This site on a thioredoxin family protein from Actinomycetota poses a problem of mixed chemistry. Charged side chains, aromatic rings and small nonpolar groups lie across helix and loop, so a binder must cover hydrophobic surface while still satisfying the polar groups beside it. The binder is an antibody Fv, with residues labelled heavy or light and numbered sequentially along each chain. All structures are computed, and every change in binding is a prediction rather than a measurement.

Target sequence: MGRFGATQAPRVVLYKAEGCHLCGRAKAQLAELRDELGFELVEIAIDSDPELESRYRELIPVVEIDGERVCTYYVQPEPFRRKLAAAQAAAETTGL

Starting design: VH: EVQLVESGGGLVKPGGSLKLSCAASGFTFSSYGMSWVRQTPEKRLELVAHISGSGGTTYYPDTVKGRFTISRDNAKNTLYLQMSSLKSEDTAMYYCTRMGYADRRYDYWGQGTTLTVSS VL: DIVMTQSHKFMSTSVGDRVSITCKASQDVIEAVAWYQQRPGQSPKLLIYSADYRATGVPDRFTGSGSGTDFTFTISSVQAEDLAVYYCQQLYELPFTFGGGTKLEIK

The two are predicted to dock like this:
Amino acid sequence: MGRFGATQAPRVVLYKAEGCHLCGRAKAQLAELRDELGFELVEIAIDSDPELESRYRELIPVVEIDGERVCTYYVQPEPFRRKLAAAQAAAETTGL
Amino acid sequence: EVQLVESGGGLVKPGGSLKLSCAASGFTFSSYGMSWVRQTPEKRLELVAHISGSGGTTYYPDTVKGRFTISRDNAKNTLYLQMSSLKSEDTAMYYCTRMGYADRRYDYWGQGTTLTVSS
Amino acid sequence: DIVMTQSHKFMSTSVGDRVSITCKASQDVIEAVAWYQQRPGQSPKLLIYSADYRATGVPDRFTGSGSGTDFTFTISSVQAEDLAVYYCQQLYELPFTFGGGTKLEIK
């Protein structure tokens, strides 16, 4: 049962919108952290999705790690590093 | 053009109740969070209540929590503030204001409605 | 709560002068600061958001700067219609708190 036990790098999602200045700043910060820490960064625009707009419109930029919200509005690097490390550790223990 | 028009202010005795309204026009009301901000006689500005665009999330500072209720009727494009257990400290001009999309800011304000709480 | 401090309650200036109004946050608010103008008898009007972005229709003589805890609002060449009280506000975390205001008087 090796596939269930295989470790998967945490997935980091940035929810953003057109015309969001803080979203651009958050993207730049996350790109630097990705180059340092090695995670997958996915950007999702909420502009054309009513369900995403309802959920995130007033909170963007929103950062989630493996579906759990870790930052809203601003990325603070040290809290992000801690939450990413916790997600990486959890993935390692469930991988066996 | 975005317009916000408050109404319902007046003179109330301590312990009394009053409901403020804000009629919104010129934008998709349900897409924006809204706040009530008051200006005291000393000209200090204070957030009093906030409500999300859908109405699903509200916030109140401790000074009014349990006494004030923000609500909205998105079908009528109207924001409300129900106030009870009023105190002299609640005397202020009450503004309806819109939370701007994406980057947080209060981008439009009404003209305000005055509440006076006096014996 | 985050305290926003505007150290000057009053400032006096002349048409054509450059004026700067300061605002200090009690903790790091990154760039989540807005500036409002309130002319006599009027409601507040947004001028600057996210520390240095001008709201739509705001003249380019109005600028903002700063990050972290120290923020500055500048009028590069004051005009007579700039007689107003100016407020800063942090929008980093609830409750979104305002500075005490700085009244600009035109000689």

At the start, heavy CDR-H3 spans target Ala17, Cys20, His21, Leu22, Arg57 and Tyr73, while the other heavy loops make backbone hydrogen bonds to Arg57 and Glu58. The light chain meets target His21, Arg25, Tyr74 and Gln76.

The variant with heavy p.Asp103Glu, heavy p.Arg104Lys and light p.Tyr92Arg is predicted to bind far worse than the starting design. Originally, heavy Asp103 hydrogen-bonds to the target His21 backbone, heavy Arg104 lies against Tyr73, and light Tyr92 engages Tyr74 and Gln76. The variant has no reliable modelled pose, and the responsible substitution cannot be singled out.

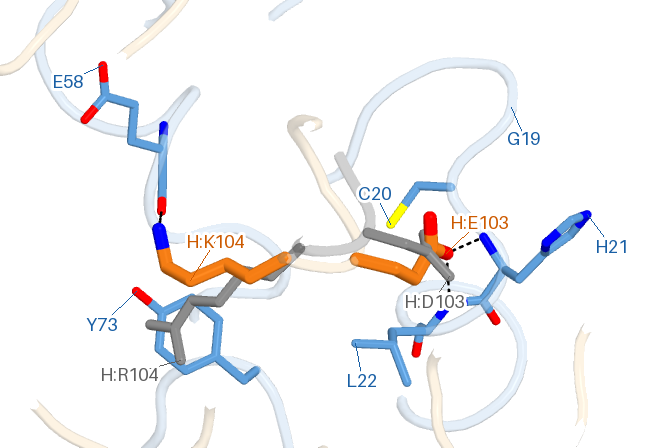
Heavy p.Asp103Glu and p.Arg104Lys near target His21, Leu22 and Tyr73, with old side chains gray, new ones orange and target residues blue. The close-ups each come from a single predicted structure, whose polar contacts are dashed; only those that persist from model to model count as bonds in the text.

The heavy p.Arg104Ser variant loses much of its predicted affinity. Arginine rests against target Tyr73 and bonds to it through the backbone, whereas serine yields no dependable complex. Serine retains those backbone groups, which suggests that the long, cationic side chain is what matters beside the ring.

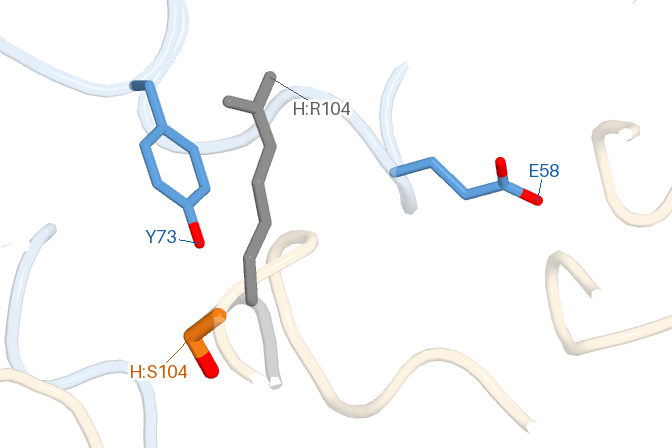
Heavy p.Arg104Ser near target Glu58 and Tyr73, with the variant laid onto the earlier pose.

Together, heavy p.Ala102Pro and light p.Glu31Val strengthen predicted binding. Proline extends the alanine's contact with target Cys20 to Gly19 and may stiffen CDR-H3. Valine gives up a salt bridge to target Arg25 but lies against both Arg25 and Leu22, while light Ala32 stops packing against Tyr74. Added nonpolar contact plausibly outweighs these losses, though neither substitution is tested alone. Both carry forward in the best design so far.

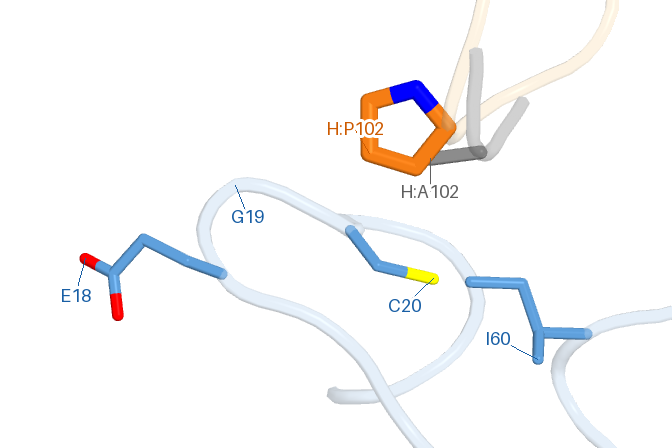
Heavy p.Ala102Pro beside target Gly19 and Cys20.

The variant with heavy p.Ser52Gly and p.Arg104Glu is expected to bind far worse. Heavy Ser52 only grazes target Glu58, while heavy Arg104 holds Tyr73, and no credible pose remains after the exchange. Reversing the charge near Glu58 may be unfavorable, although the glycine could contribute too.

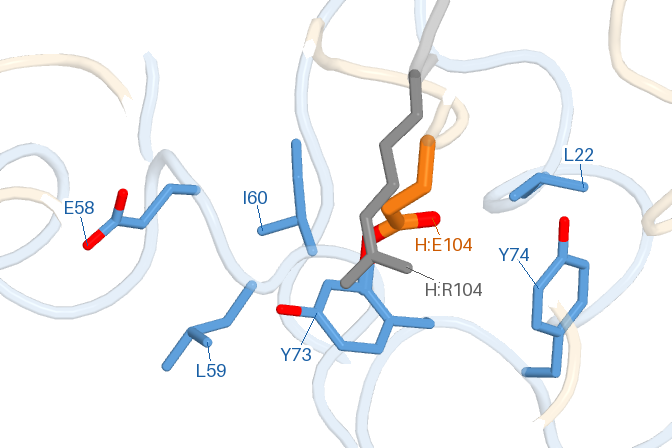
Heavy p.Arg104Glu near target Glu58, Tyr73 and Tyr74.

The heavy p.Tyr101Phe variant loses affinity in the prediction. In the best design so far, this CDR-H3 tyrosine contacts target Arg57 and Ile60, but phenylalanine keeps only Arg57. The hydroxyl apparently adds reach or helps position the ring, even without an evident hydrogen bond.

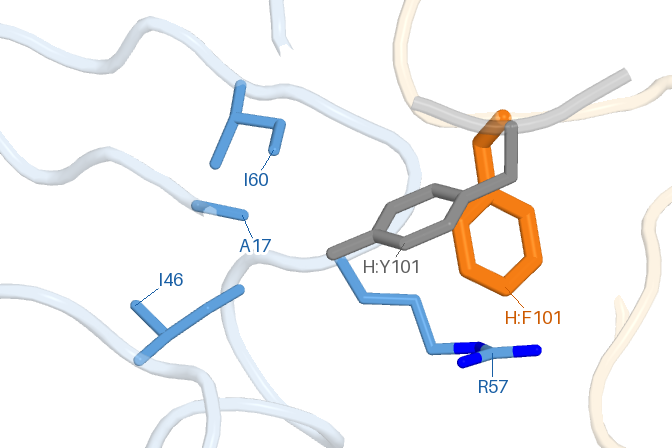
Heavy p.Tyr101Phe beside target Arg57 and Ile60.

Combining heavy p.Gly33Tyr, heavy p.Asp103Tyr and light p.Tyr49Asp greatly weakens predicted binding. Heavy Gly33 sits at the edge of target Glu58, heavy Asp103 bonds to the His21 and Leu22 backbone, and light framework Tyr49 packs and bonds with His21. The variant cannot be placed with confidence. Crowding by the new rings and loss of support around His21 are both possible causes.

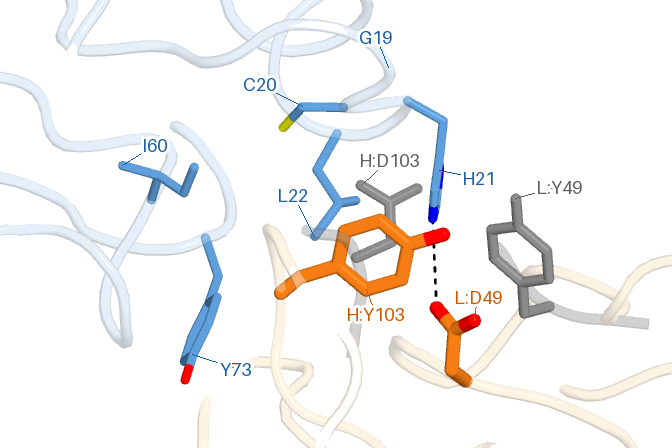
Heavy p.Asp103Tyr and light p.Tyr49Asp around target His21 and Leu22.

The variant with heavy p.Met99Leu, light p.Ile30Asn and light p.Ala32Gly is predicted to bind better. Neither residue at heavy 99 touches the target consistently. Light Asn30 preserves packing on target Tyr74, the faint contact of light 32 moves from Tyr73 to Tyr74, and heavy Arg104 loses its backbone bond to Tyr73. These contacts do not explain the gain. All three substitutions carry forward.

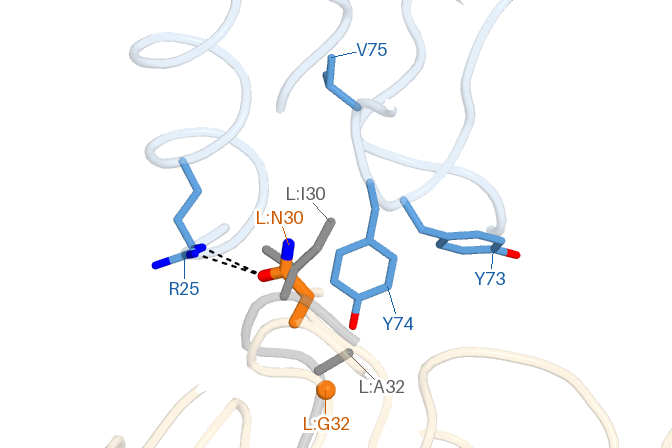
Light p.Ile30Asn and p.Ala32Gly near target Arg25, Tyr73 and Tyr74.

The variant with heavy p.Ser52Tyr, light p.Val31Ile and light p.Tyr53Asp loses a great deal of computed affinity. Each new residue gains contact: heavy Tyr52 presses against target Glu58, light Ile31 reaches Leu22 as well as Arg25, and light Asp53 hydrogen-bonds to His21. Elsewhere, heavy Asp103 shifts its packing from Leu22 to Cys20 and adds a His21 bond, heavy Tyr101 leaves Ile60, and light Tyr49 loses its His21 bond. The new contacts may come at the expense of a better existing fit.

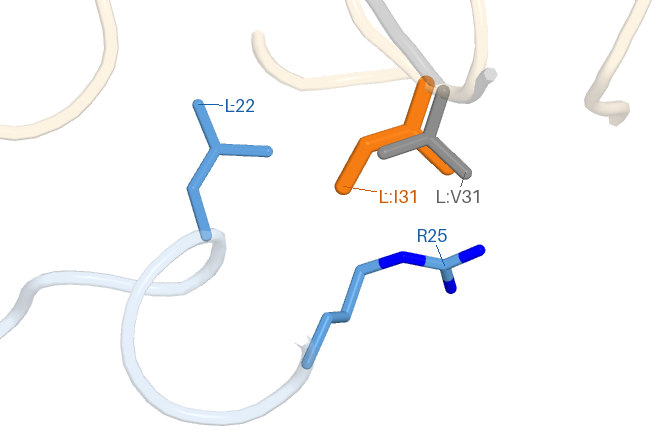
Light p.Val31Ile beside target Leu22 and Arg25.

Heavy p.Tyr32Leu, p.Pro102Leu and p.Arg104Lys together sharply weaken predicted binding. As before, heavy 32 skims target Arg57, heavy 102 covers Gly19 and Cys20, and heavy 104 meets Tyr73, so the contacts offer no explanation. Losing proline's rigidity or arginine's flat guanidinium group could be responsible.

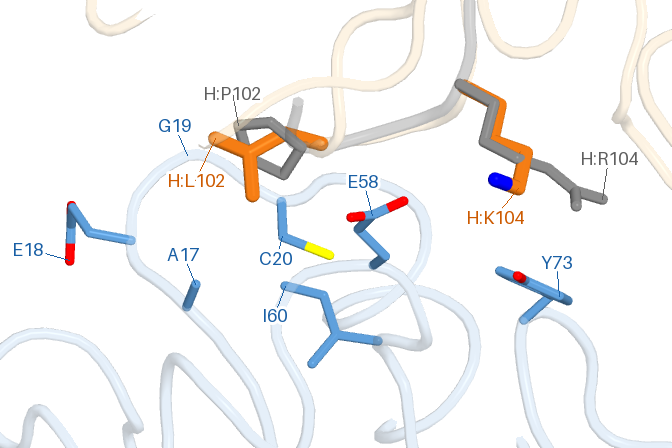
Heavy p.Pro102Leu and p.Arg104Lys near target Gly19, Cys20 and Tyr73.

The variant with heavy p.Pro102Gly, heavy p.Arg104Pro and light p.Tyr53Ile is predicted to bind far worse. The binder shifts on the target. Heavy 102 leaves Gly19 and Cys20 for glancing contacts around Arg25, heavy 104 moves from Tyr73 to Gln76, and light 53 moves from His21 to Glu78. Heavy Tyr101 also loses Ile60, and light Tyr49 loses His21. Relocating the proline may reshape CDR-H3.

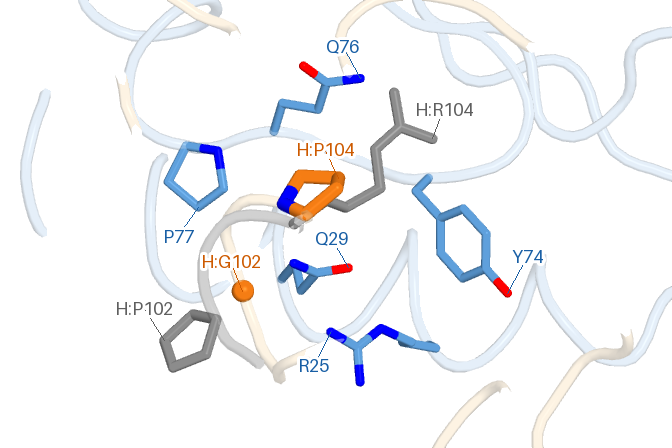
Heavy p.Pro102Gly and p.Arg104Pro near target Arg25 and Gln76, with the old binder laid onto the new pose.

The variant with heavy p.Ser52Lys, heavy p.Tyr101Gln and light p.Gly32Trp suffers a large predicted loss of affinity. The substitutions remove the ring lying on target Arg57 and Ile60 and add bulk where small residues brush Glu58 and Tyr74. No trustworthy pose emerges, and any of the three could be the cause.

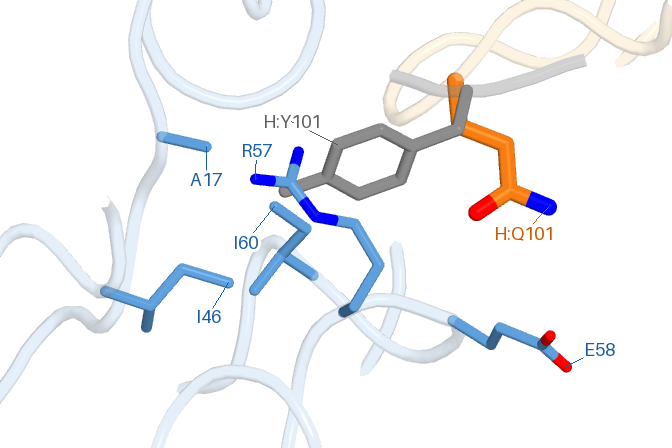
Heavy p.Tyr101Gln near target Arg57 and Ile60.

Light p.Ser50Leu strengthens predicted binding to the target. In CDR-L2, serine hardly reaches target Leu22, whereas leucine packs against both His21 and Leu22, probably filling an underused hydrophobic space. Heavy Asp103 trades packing on Leu22 for Cys20, heavy Arg104 gains a hydrogen bond to Tyr73, and light Tyr49 loses its bond to His21. The substitution carries forward.

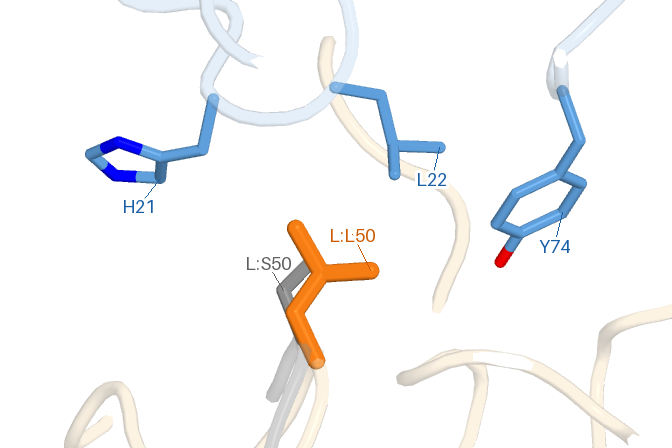
Light p.Ser50Leu beside target His21 and Leu22.

The heavy p.Asp103Glu variant is expected to bind worse than the best design so far. Glutamate keeps the bonds to the target His21 and Leu22 backbone and adds packing on Leu22. Heavy Arg104 switches its Tyr73 bond from side chain to backbone, and light Gly32 gains a backbone bond to Tyr74. Nothing here clearly accounts for the decline, but the longer, more flexible side chain may cost more to hold in place.

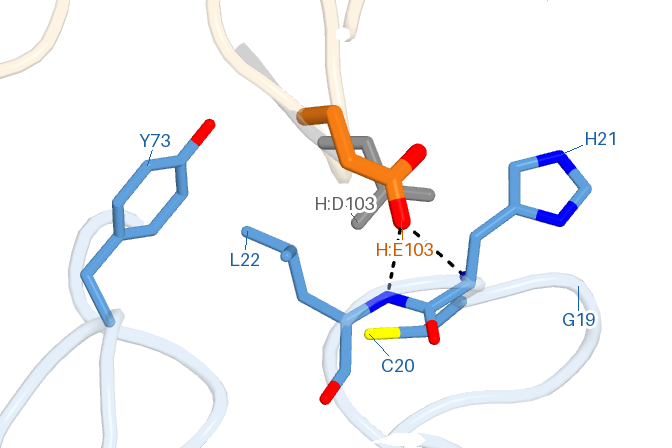
Heavy p.Asp103Glu beside target Cys20, His21 and Leu22.

The light p.Tyr92Ile variant loses predicted affinity. This CDR-L3 tyrosine packs on target Tyr74 and hydrogen-bonds to Gln76, while isoleucine touches Tyr73 and Tyr74 but cannot make that bond. Heavy His50 and Arg104 gain bonds to Glu58, the Arg104 bond to Tyr73 moves to the backbone, and light Tyr49 leaves His21. The gains apparently fail to replace a ring with a polar tip.

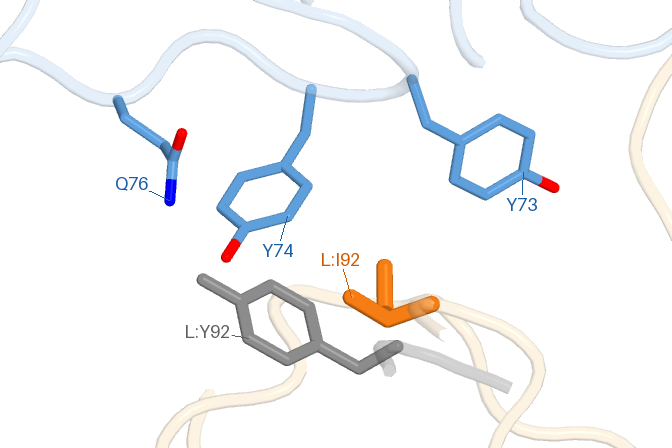
Light p.Tyr92Ile near target Tyr73, Tyr74 and Gln76.

Heavy p.Ser52Asn and p.Tyr106Phe leave predicted binding about unchanged. Asparagine, like serine, only brushes target Glu58, and heavy 106 stays without lasting target contact. Heavy Arg104 loses its Tyr73 hydrogen bond at no evident net cost. Neither substitution is retained.

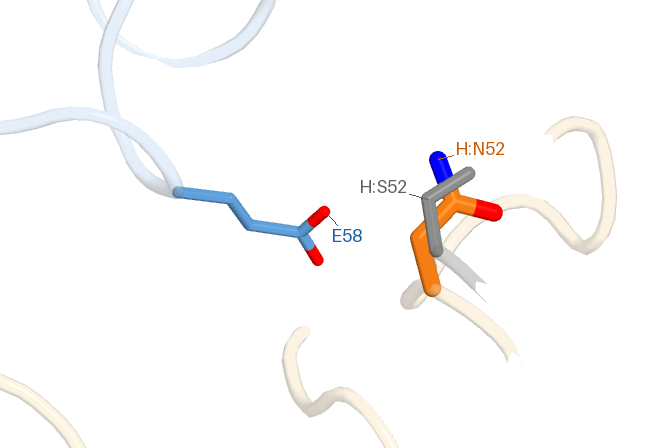
Heavy p.Ser52Asn beside target Glu58.

The best design overall carries heavy p.Met99Leu and p.Ala102Pro with light p.Ile30Asn, p.Glu31Val, p.Ala32Gly and p.Ser50Leu. It is predicted to bind far better than the start, through a confidently modelled interface in which light Asn30 also hydrogen-bonds to target Arg25.

Final design: VH: EVQLVESGGGLVKPGGSLKLSCAASGFTFSSYGMSWVRQTPEKRLELVAHISGSGGTTYYPDTVKGRFTISRDNAKNTLYLQMSSLKSEDTAMYYCTRLGYPDRRYDYWGQGTTLTVSS VL: DIVMTQSHKFMSTSVGDRVSITCKASQDVNVGVAWYQQRPGQSPKLLIYLADYRATGVPDRFTGSGSGTDFTFTISSVQAEDLAVYYCQQLYELPFTFGGGTKLEIK

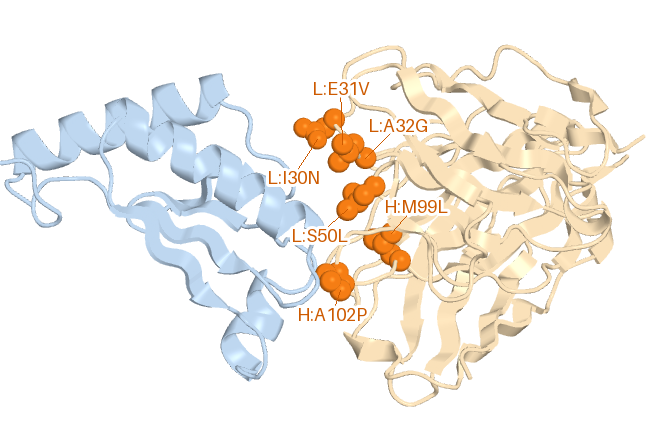
The final complex, with the target pale blue, the binder pale orange and side chains that differ from the start as orange spheres.

The predictions favor a CDR-H3 with tyrosine at heavy 101 against target Arg57 and Ile60, a short carboxylate at heavy 103 for the His21 and Leu22 backbone, and arginine at heavy 104 against Tyr73. On the light chain, they favor leucine at 50 over target His21 and Leu22, and tyrosine at 92 for Tyr74 and Gln76. Heavy Pro102 and light Val31, Asn30 and Gly32 also appear suitable, but only as parts of combined changes, while light Tyr49 and Tyr53 remain against His21. The predictions argue against replacing heavy Arg104, lengthening heavy Asp103, or removing the hydroxyl-bearing side chains at heavy 101 and light 92. Extra contacts alone do not ensure better predicted binding, and the clearest isolated gain comes from a nonpolar side chain placed where a small polar one falls short.